An antibody Fv against a Pseudomonas Cro/CI family regulator

Our target is a Cro/CI family transcriptional regulator from Pseudomonas, or possibly one domain of it. The site is a largely helical patch near its N-terminus, where exposed hydrophobic side chains lie between acidic and basic ones.

Target sequence: MTVDQAAVFFGGKKRLAAALGLTPAAISMWGDSVPFLRQCQIQVISGGQLRADVDGRETKSSADLEEIVPPISQPDQANKPAGDPSSTEVPA

Starting design: VH: QVQLQQSGAELARPGASVKLSCKASGYTFTDSAIQWLKQRPGQGLEWIGAIHIKYDVTKFTQKFKDKATLTADKSSTTAYMQLSSLASEDSAVYYCARGEGENYNFDYWGQGTTLTVSS VL: QAVVTQESALTTSPGETVTLTCRSSTGAVTDIDEANWVQEKPDHLFTGLIGGTSDRIPGVPARFSGSLIGDKAALIITGAQTEDEAIYFCALGLPITIVFGGGTKLTVL

Modelled complex:
């Protein structure tokens, strides 16, 4: 899935960020591609209606993430981390 | 003028399928979502799901995930909802509504299509 | 599953200000719920009024406004008119669905 597809599914980047416990700025740092771990989270949250790209090649071209942003340390619910986005993901 | 014109009333038997249409005009069809809603007599509105035309993204309430299929034809600016394995509880008025941009608001509505499922 | 609750009926008079509310069973309504307000007039005539909690849809009269009041979303009609007699639905966004309230029947006498 692309960032635009994920954002449209959730009803905008603000809502996508809230669903993942991230800020809209963190979403904007991804560029056009959703990081693979975040694609997996989105597949779970969407009830499988969005699917991670699992083609056995790379999900992102040589993206060498120096550091993966850890998940929210205590989301209110797995499917509702909204209202407390404290983590940021740095695209490679 | 933005308009959503829905197909006419449908009568179907249990176990059949039906395909409802929503023809859009007066705006750029690919820039918006078409949302589908169900209203039974004495019941409120139920949101079924949406299709965003440009991104080809569909979204469903879990209850309707296996009941409804959403498609669109860009050349005829028409959205479709197919309902499968019809039962009496599927008898209702079905609406399409436009969702502007990435956000799913409900700015313009179709006139509704009545579906009657009778044994 | 979230339940969205609205007043079943309200009565007002022309020129009065009336407030319709929208409450969620899961907690306080916030901006992330992106409350929508929709008007149904007789013969199933549906019109959107408010999206994103407070954003008036283009062409909607300025007397309609949306906000958060306490833990609820609110539709405020400032200076109600006789043509505002209708059913008003609230909808709240969840991650993968949208939940409508049961609607408020507004009578303008």
């Amino acid at each position: 899935m692309t960032v635009d597809q994920a954002a449209v599914f959730f009803g905008g980047k603000k809502r996508l960020a809230a669903a993942l416990g991230l800020t809209p700025a963190a979403i904007s740092m991804w560029g056009d591609s959703v990081p693979f771990l975040r694609q997996c989270q989105i597949q779970v949250i969407s009830g499988g209606q969005l699917r991670a790209d699992v083609d056995g090649r790379e999900t992102k071209s040589s993206a060498d993430l120096e550091e993966i942003v850890p998940p929210i340390s205590q989301p209110d619910q797995a499917n509702k981390p909204a209202g407390d986005p404290s983590s940021t993901e740095v695209p490679a | 003028q933005v308009q959503l014109q829905q197909s006419g009333a449908e009568l179907a038997r249990p176990g059949a399928s039906v395909k409802l249409s929503c023809k859009a005009s007066g705006y750029t069809f690919t820039d918006s979502a078409i949302q589908w809603l169900k209203q039974r007599p004495g019941q409120g509105l139920e949101w079924i799901g949406a299709i965003h035309i440009k991104y080809d993204v569909t979204k469903f309430t879990q209850k309707f995930k296996d009941k409804a299929t959403l498609t669109a034809d860009k050349s005829s600016t028409t959205a479709y909802m197919q309902l499968s394995s019809l039962a009496s509880e599927d008898s209702a008025v079905y609406y399409c509504a436009r969702g502007e941009g990435e956000n799913y608001n409900f700015d313009y509505w179709g006139q509704g299509t009545t579906l009657t499922v009778s044994s | 599953q979230a339940v969205v609750t609205q007043e079943s009926a309200l009565t007002t008079s022309p020129g009065e200000t009336v407030t319709l509310t929208c409450r969620s069973s899961t907690g306080a309504v916030t901006d992330i719920d992106e409350a929508n307000w929709v008007q149904e007039k007789p013969d199933h005539l549906f019109t959107g009024l408010i999206g994103g909690t407070s954003d008036r849809i283009p062409g909607v009269p300025a007397r309609f406004s949306g906000s958060l009041i306490g833990d609820k979303a609110a539709l405020i009609i400032t200076g109600a008119q006789t043509e505002d007699e209708a059913i008003y639905f609230c909808a709240l966004g969840l991650p993968i669905t949208i939940v409508f309230g049961g609607g408020t029947k507004l009578t303008v006498l």

Every structure and effect on binding here is a model's prediction, presumably a reasonable guess, and none is a measurement. Residues are numbered sequentially along each chain, with no antibody numbering scheme. Binder residues are labelled heavy-chain or light-chain; the others are the target's.

At the start, heavy-chain CDR-H2 and CDR-H3 gather around Val8 and Phe9, while light-chain CDR-L1 and CDR-L3 meet Phe10 and Arg15. We compare each design with the working design, the best so far.

1. We begin with heavy-chain Lys59Tyr + light-chain Asp31Glu, and predicted binding is greatly reduced. In CDR-H2, heavy-chain Lys59 lies against Phe9 and hydrogen-bonds to its backbone, while light-chain Asp31 in CDR-L1 only grazes Lys14. A rigid ring may struggle to replace lysine's flexible reach, but the model finds no reliable placement for this variant, so we cannot tell which change is responsible.

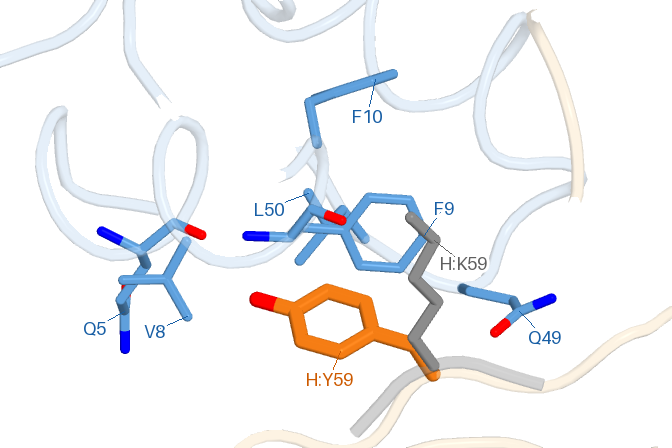
Heavy-chain Lys59Tyr, laid onto the earlier pose near Val8, Phe9 and Gln49, with the old side chain gray, the new one orange and target residues blue. Here and below, any dashes link polar atoms that lie close in one sampled model; the text goes by what most predictions agree on, which may be fewer bonds.

2. Heavy-chain Val57Thr + heavy-chain Tyr104Phe + light-chain Ile32Thr comes out far behind in the prediction. Heavy-chain Val57 covers Gln5, Val8 and Phe9, heavy-chain Tyr104 hydrogen-bonds to the Val8 backbone, and light-chain Ile32 rests on Lys14, Arg15 and Ala18. The changes make greasy contacts more polar and remove the tyrosine hydroxyl. Any of that could hurt, and there is no dependable pose to inspect.

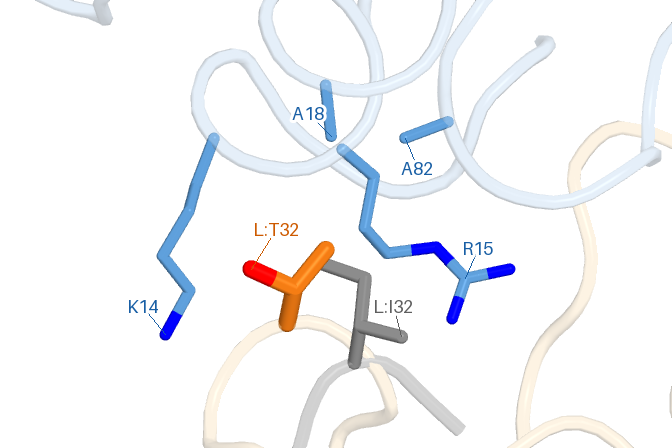
Light-chain Ile32Thr with target Lys14, Arg15 and Ala18.

3. With light-chain Asp31Glu + Ile32Thr, predicted binding is again sharply reduced. The model cannot settle on a complex, although the heavy chain is untouched. Light-chain Ile32 has more contact to lose, which makes it the natural suspect, but both changes have appeared in designs that fell behind and neither is tested alone.

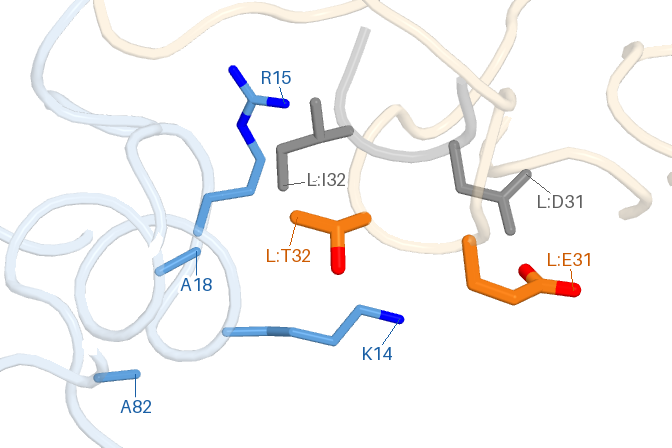
Light-chain Asp31Glu + Ile32Thr with target Lys14, Arg15 and Ala18.

4. Heavy-chain Asn103Thr + light-chain Pro95Thr leaves predicted binding essentially unchanged. Heavy-chain position 103, in CDR-H3, only brushes Gly11 with either side chain. In CDR-L3, threonine loosens the proline's contact with Phe10, but neighbouring light-chain Ile96 now reaches that ring, perhaps making up the difference. We keep the starting design.

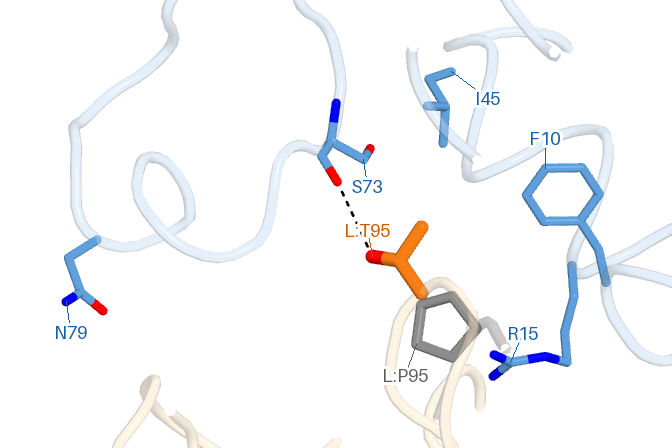
Light-chain Pro95Thr with target Phe10, Arg15 and Ile45.

5. Next is heavy-chain Asn103Asp + light-chain Leu94Phe, which comes out behind in the prediction. The aspartate stays at the fringe near Gly11, adding a charge with no evident partner. The backbone of light-chain Leu94 hydrogen-bonds to Arg15; with phenylalanine that bond is gone and the ring finds nothing to settle against. Either change could contribute.

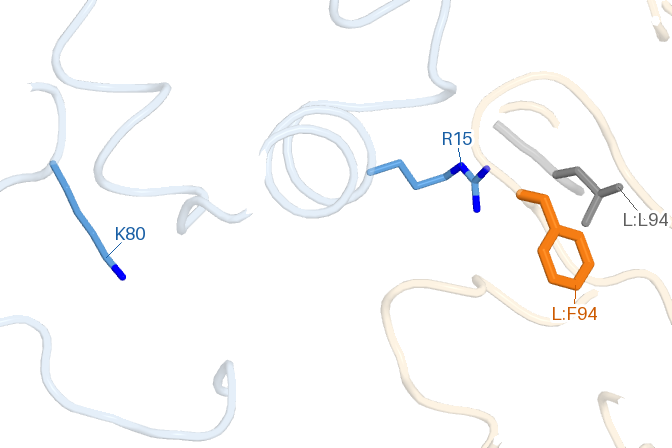
Light-chain Leu94Phe with target Arg15 and Lys80.

6. Heavy-chain Tyr55Glu, on its own, reduces predicted binding. The CDR-H2 tyrosine spans Asp4 and Val8, whereas glutamate keeps only Val8. We give up a broad aromatic surface and bring a negative charge close to an acidic residue, and both probably count against it.

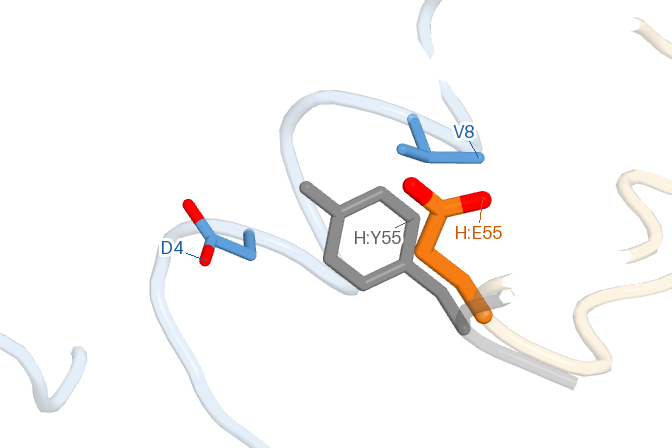
Heavy-chain Tyr55Glu with target Asp4 and Val8.

7. For light-chain Ile32Gln, predicted binding is reduced. The backbone hydrogen bond to Arg15 survives, but the side-chain packing against Lys14, Arg15 and Ala18 disappears. The binder shifts and light-chain Glu34 gains a salt bridge with Arg15, which apparently does not compensate. This suggests the position needs a hydrophobic side chain, consistent with the threonine designs.

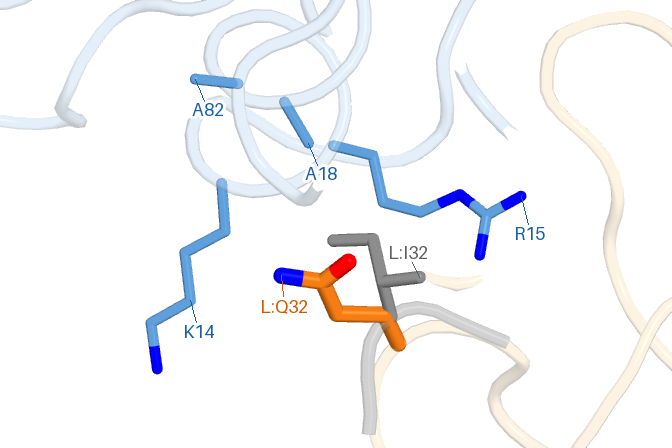
Light-chain Ile32Gln with target Lys14, Arg15 and Ala18.

8. Light-chain Glu34Gly + Pro95Thr comes out about level in the prediction. Contacts with Arg15 and Phe10 at these positions fade, and the pose moves. The backbones of light-chain Gly93 and Leu94 release Arg15, and light-chain Ile32 leaves Ala18, while heavy-chain Glu102 gains Gly12. The contacts do not readily explain the tie, but the glutamate in CDR-L1 looks dispensable. The working design stays.

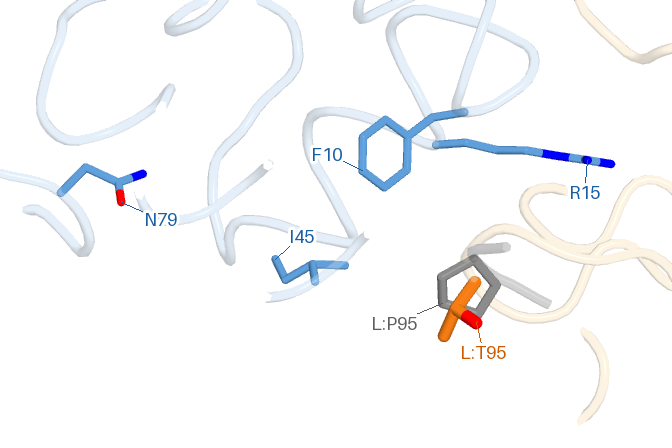
Light-chain Pro95Thr with target Phe10, Arg15 and Ile45.

9. Heavy-chain Tyr104Met + light-chain Glu34Asn falls behind in the prediction. Methionine makes no lasting contact where tyrosine both covers Val8 and hydrogen-bonds to its backbone, and the asparagine hardly reaches Arg15. Since design 8 tolerates losing the glutamate, the tyrosine is the likelier loss, though this pair cannot prove it.

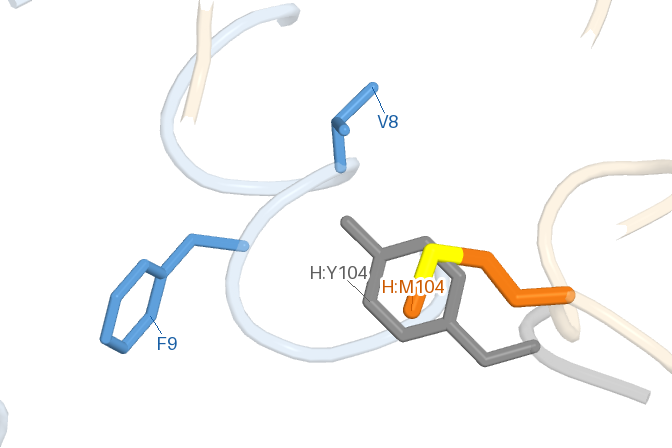
Heavy-chain Tyr104Met with target Val8 and Phe9.

10. With light-chain Leu94Phe + Pro95Ile, predicted binding is improved. The pose shifts, and CDR-L3 engages the target's C-terminal loop. The phenylalanine keeps the backbone bond to Arg15 and lies against Asp76 and Gln77. The isoleucine retains Phe10, adds Ser73 and Asn79, and forms a backbone-to-backbone hydrogen bond with Gln77. Unlike proline, it has a backbone NH to offer, but so does threonine, so hydrophobic bulk may matter too. The same phenylalanine falls behind in design 5, so the credit belongs to the pair, which becomes our working design.

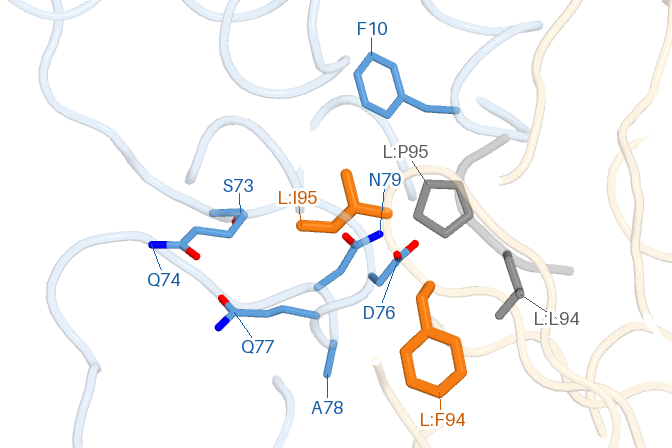
Light-chain Leu94Phe + Pro95Ile with target Phe10, Asp76, Gln77 and Asn79.

11. The single change light-chain Glu34Ser comes out ahead in the prediction. Glutamate leans on Arg15, whereas serine makes no steady contact with the target. The gains appear elsewhere: heavy-chain Tyr104 packs against Val8, and the backbone of light-chain Thr97 hydrogen-bonds to Asp76. A smaller residue may let the loops settle, although glycine brought no gain in its own combination. We carry the serine forward.

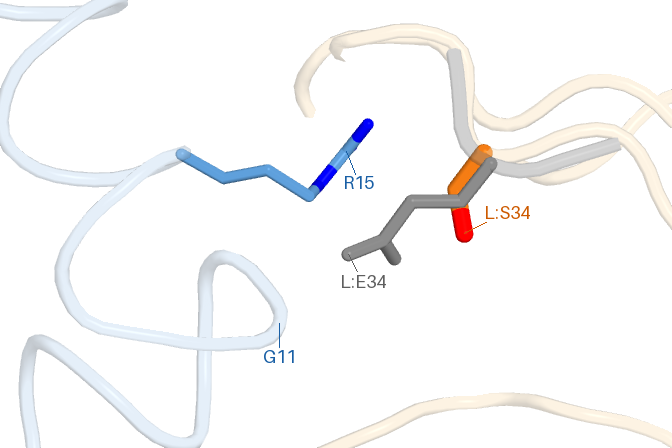
Light-chain Glu34Ser with target Gly11 and Arg15.

12. Light-chain Asp33Ala + Ile96Asp greatly reduces predicted binding. The alanine trades a hydrogen bond to Asn79 for contact with Ala82. Light-chain Ile96 nestles among Phe9, Ser46 and Pro75, and aspartate holds none of them. The pose shifts, and neighbouring CDR-L3 residues lose Asp76 and Ala78. A charge in that largely nonpolar spot is a plausible cause, though the lost hydrogen bond may add to it.

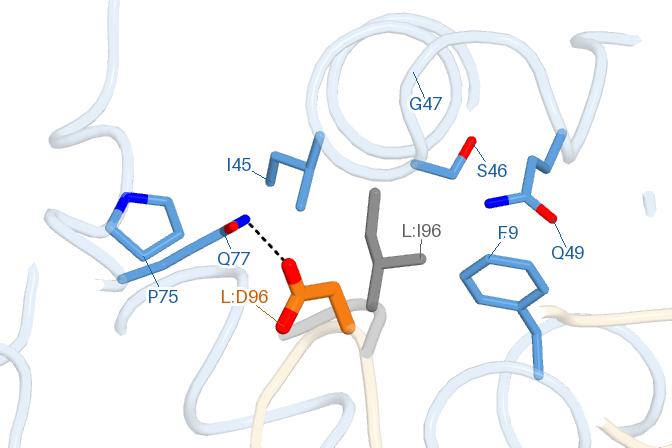
Light-chain Ile96Asp with target Phe9, Ser46 and Pro75.

13. Now heavy-chain Val57Pro + Glu102Asp + Asn103Thr, and predicted binding is improved. Proline narrows the valine's contacts to Phe9. The shorter aspartate rests on Gly11 and no longer puts its charge close to Asp4, while threonine stays clear of the target. Asp4 gains a salt bridge from heavy-chain Lys54 and a hydrogen bond from heavy-chain Tyr55, although some contacts with Val8, Ser46 and Gln49 go. Relieved repulsion is an attractive explanation, but no change is isolated. All three enter the working design.

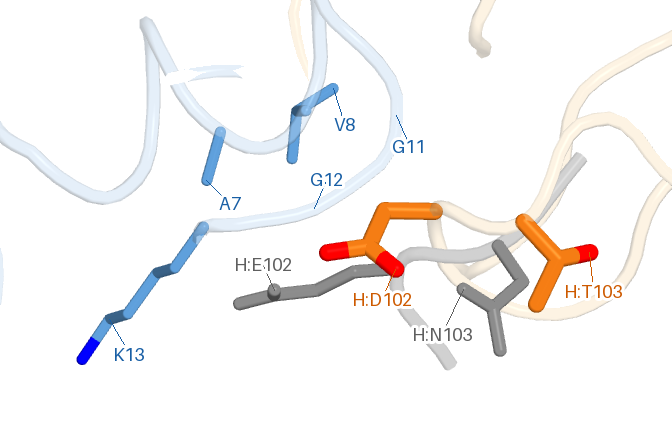
Heavy-chain Glu102Asp + Asn103Thr with target Val8, Gly11 and Gly12.

14. Light-chain Ile32Ser + Thr97Ser comes out far behind in the prediction. Light-chain Ser32 keeps Arg15 and Asn79 but loses Ala18. Light-chain Ser97 hydrogen-bonds to Asp76, giving up the threonine's packing and its backbone pairing with Pro75. Further away, the salt bridge and hydrogen bond to Asp4 vanish, and heavy-chain Lys59 approaches the similarly charged Arg15. Trimming these branched side chains seems to unsettle the whole interface.

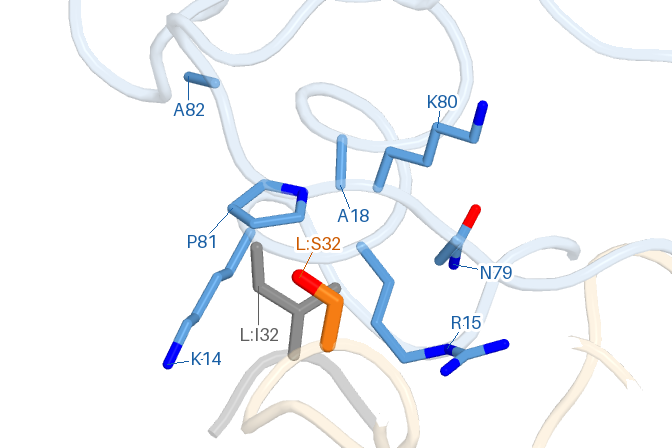
Light-chain Ile32Ser with target Arg15, Ala18 and Asn79.

15. Predicted binding is sharply reduced by heavy-chain Asp102Thr + light-chain Thr97Leu. The changes replace the residue resting on Gly11 and the one lying along Pro75 and Asp76. Leucine is bulkier than threonine and lacks its branching next to the backbone, which might disturb that pairing. With no trustworthy pose, this remains speculation.

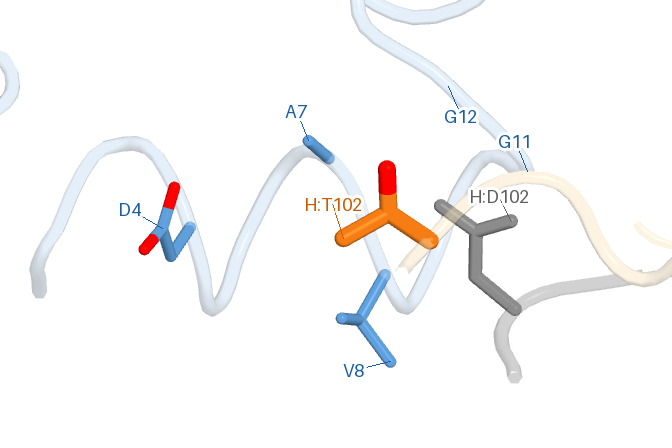
Heavy-chain Asp102Thr with target Asp4, Val8 and Gly11.

16. Heavy-chain His52Tyr + Tyr55Asn + Asp102Leu ends up far behind in the prediction. The new tyrosine keeps the histidine's contact with Val8 and adds a hydrogen bond to its backbone. But asparagine abandons Asp4, Gln5 and Val8, leucine only skims Gly11 and Gly12, and the shifted pose loses the Asp4 salt bridge. Design 6 suggests that removing heavy-chain Tyr55 accounts for at least part of this.

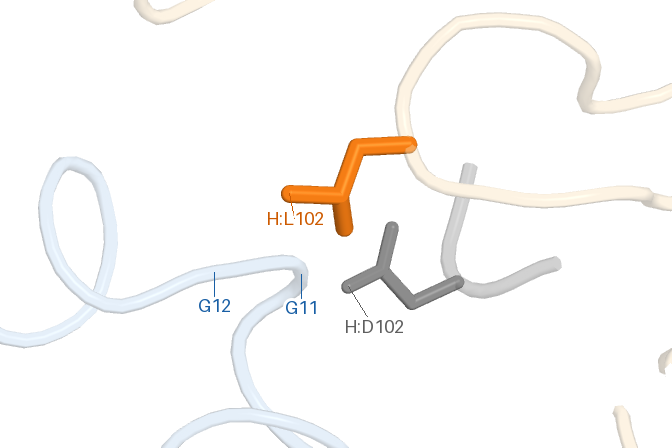
Heavy-chain Asp102Leu near target Gly11 and Gly12, with the old binder laid onto the new pose.

17. With light-chain Phe94Thr alone, predicted binding is greatly reduced. The phenylalanine lies across Asp76 and Gln77 while its backbone holds Arg15, and with threonine the model offers no convincing complex. A small polar side chain probably cannot supply the surface that the target's loop rests on in this arrangement.

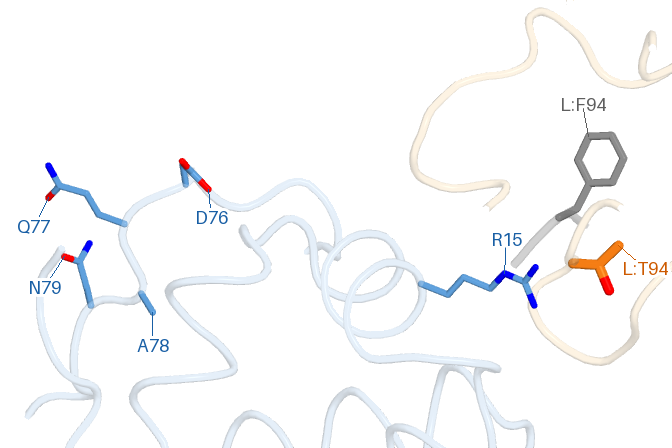
Light-chain Phe94Thr with target Arg15, Asp76 and Gln77.

The best design overall is design 13, which comes out far ahead of the start in the prediction and has a confidently modelled interface. It carries heavy-chain Val57Pro + Glu102Asp + Asn103Thr and light-chain Glu34Ser + Leu94Phe + Pro95Ile.

Final design: VH: QVQLQQSGAELARPGASVKLSCKASGYTFTDSAIQWLKQRPGQGLEWIGAIHIKYDPTKFTQKFKDKATLTADKSSTTAYMQLSSLASEDSAVYYCARGEGDTYNFDYWGQGTTLTVSS VL: QAVVTQESALTTSPGETVTLTCRSSTGAVTDIDSANWVQEKPDHLFTGLIGGTSDRIPGVPARFSGSLIGDKAALIITGAQTEDEAIYFCALGFIITIVFGGGTKLTVL

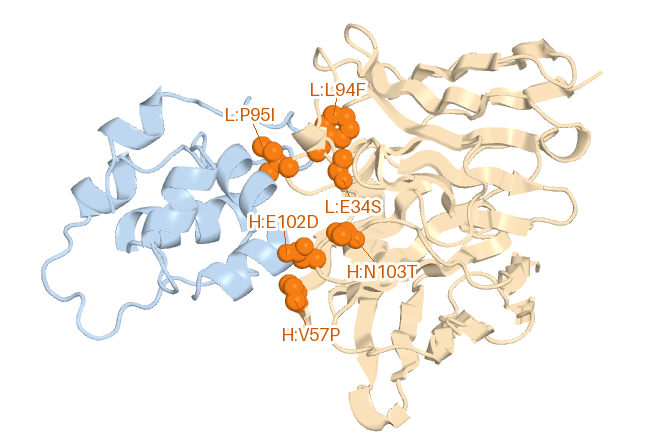
The whole final complex, with the target pale blue, the binder pale orange and side chains that differ from the start as orange spheres.

So what does this target want? Around Asp4, Val8 and Phe9, the predictions favor aromatic side chains that also hydrogen-bond, namely heavy-chain Tyr55 and Tyr104. Heavy-chain Lys54 pairs with Asp4, and heavy-chain Lys59 reaches the Phe9 backbone. The favored combination also has proline at heavy-chain 57 and a short aspartate at heavy-chain 102, clear of Asp4.

On the light chain, the predictions favor hydrophobic Ile32 against Ala18, a small serine at 34, and backbone hydrogen bonds to Arg15 over a salt bridge bought with lost packing. Light-chain Phe94, Ile95, Ile96 and Thr97 join Phe9 and Phe10 to the target's loop from Pro75 to Ala78, through hydrophobic bulk and backbone pairing.

They argue against negative charge near Asp4 or at light-chain 96, polar replacements at light-chain 32 and 94, and giving up either tyrosine. The evidence is firmest for heavy-chain 55 and light-chain 32, 34 and 94, where changes are tested alone.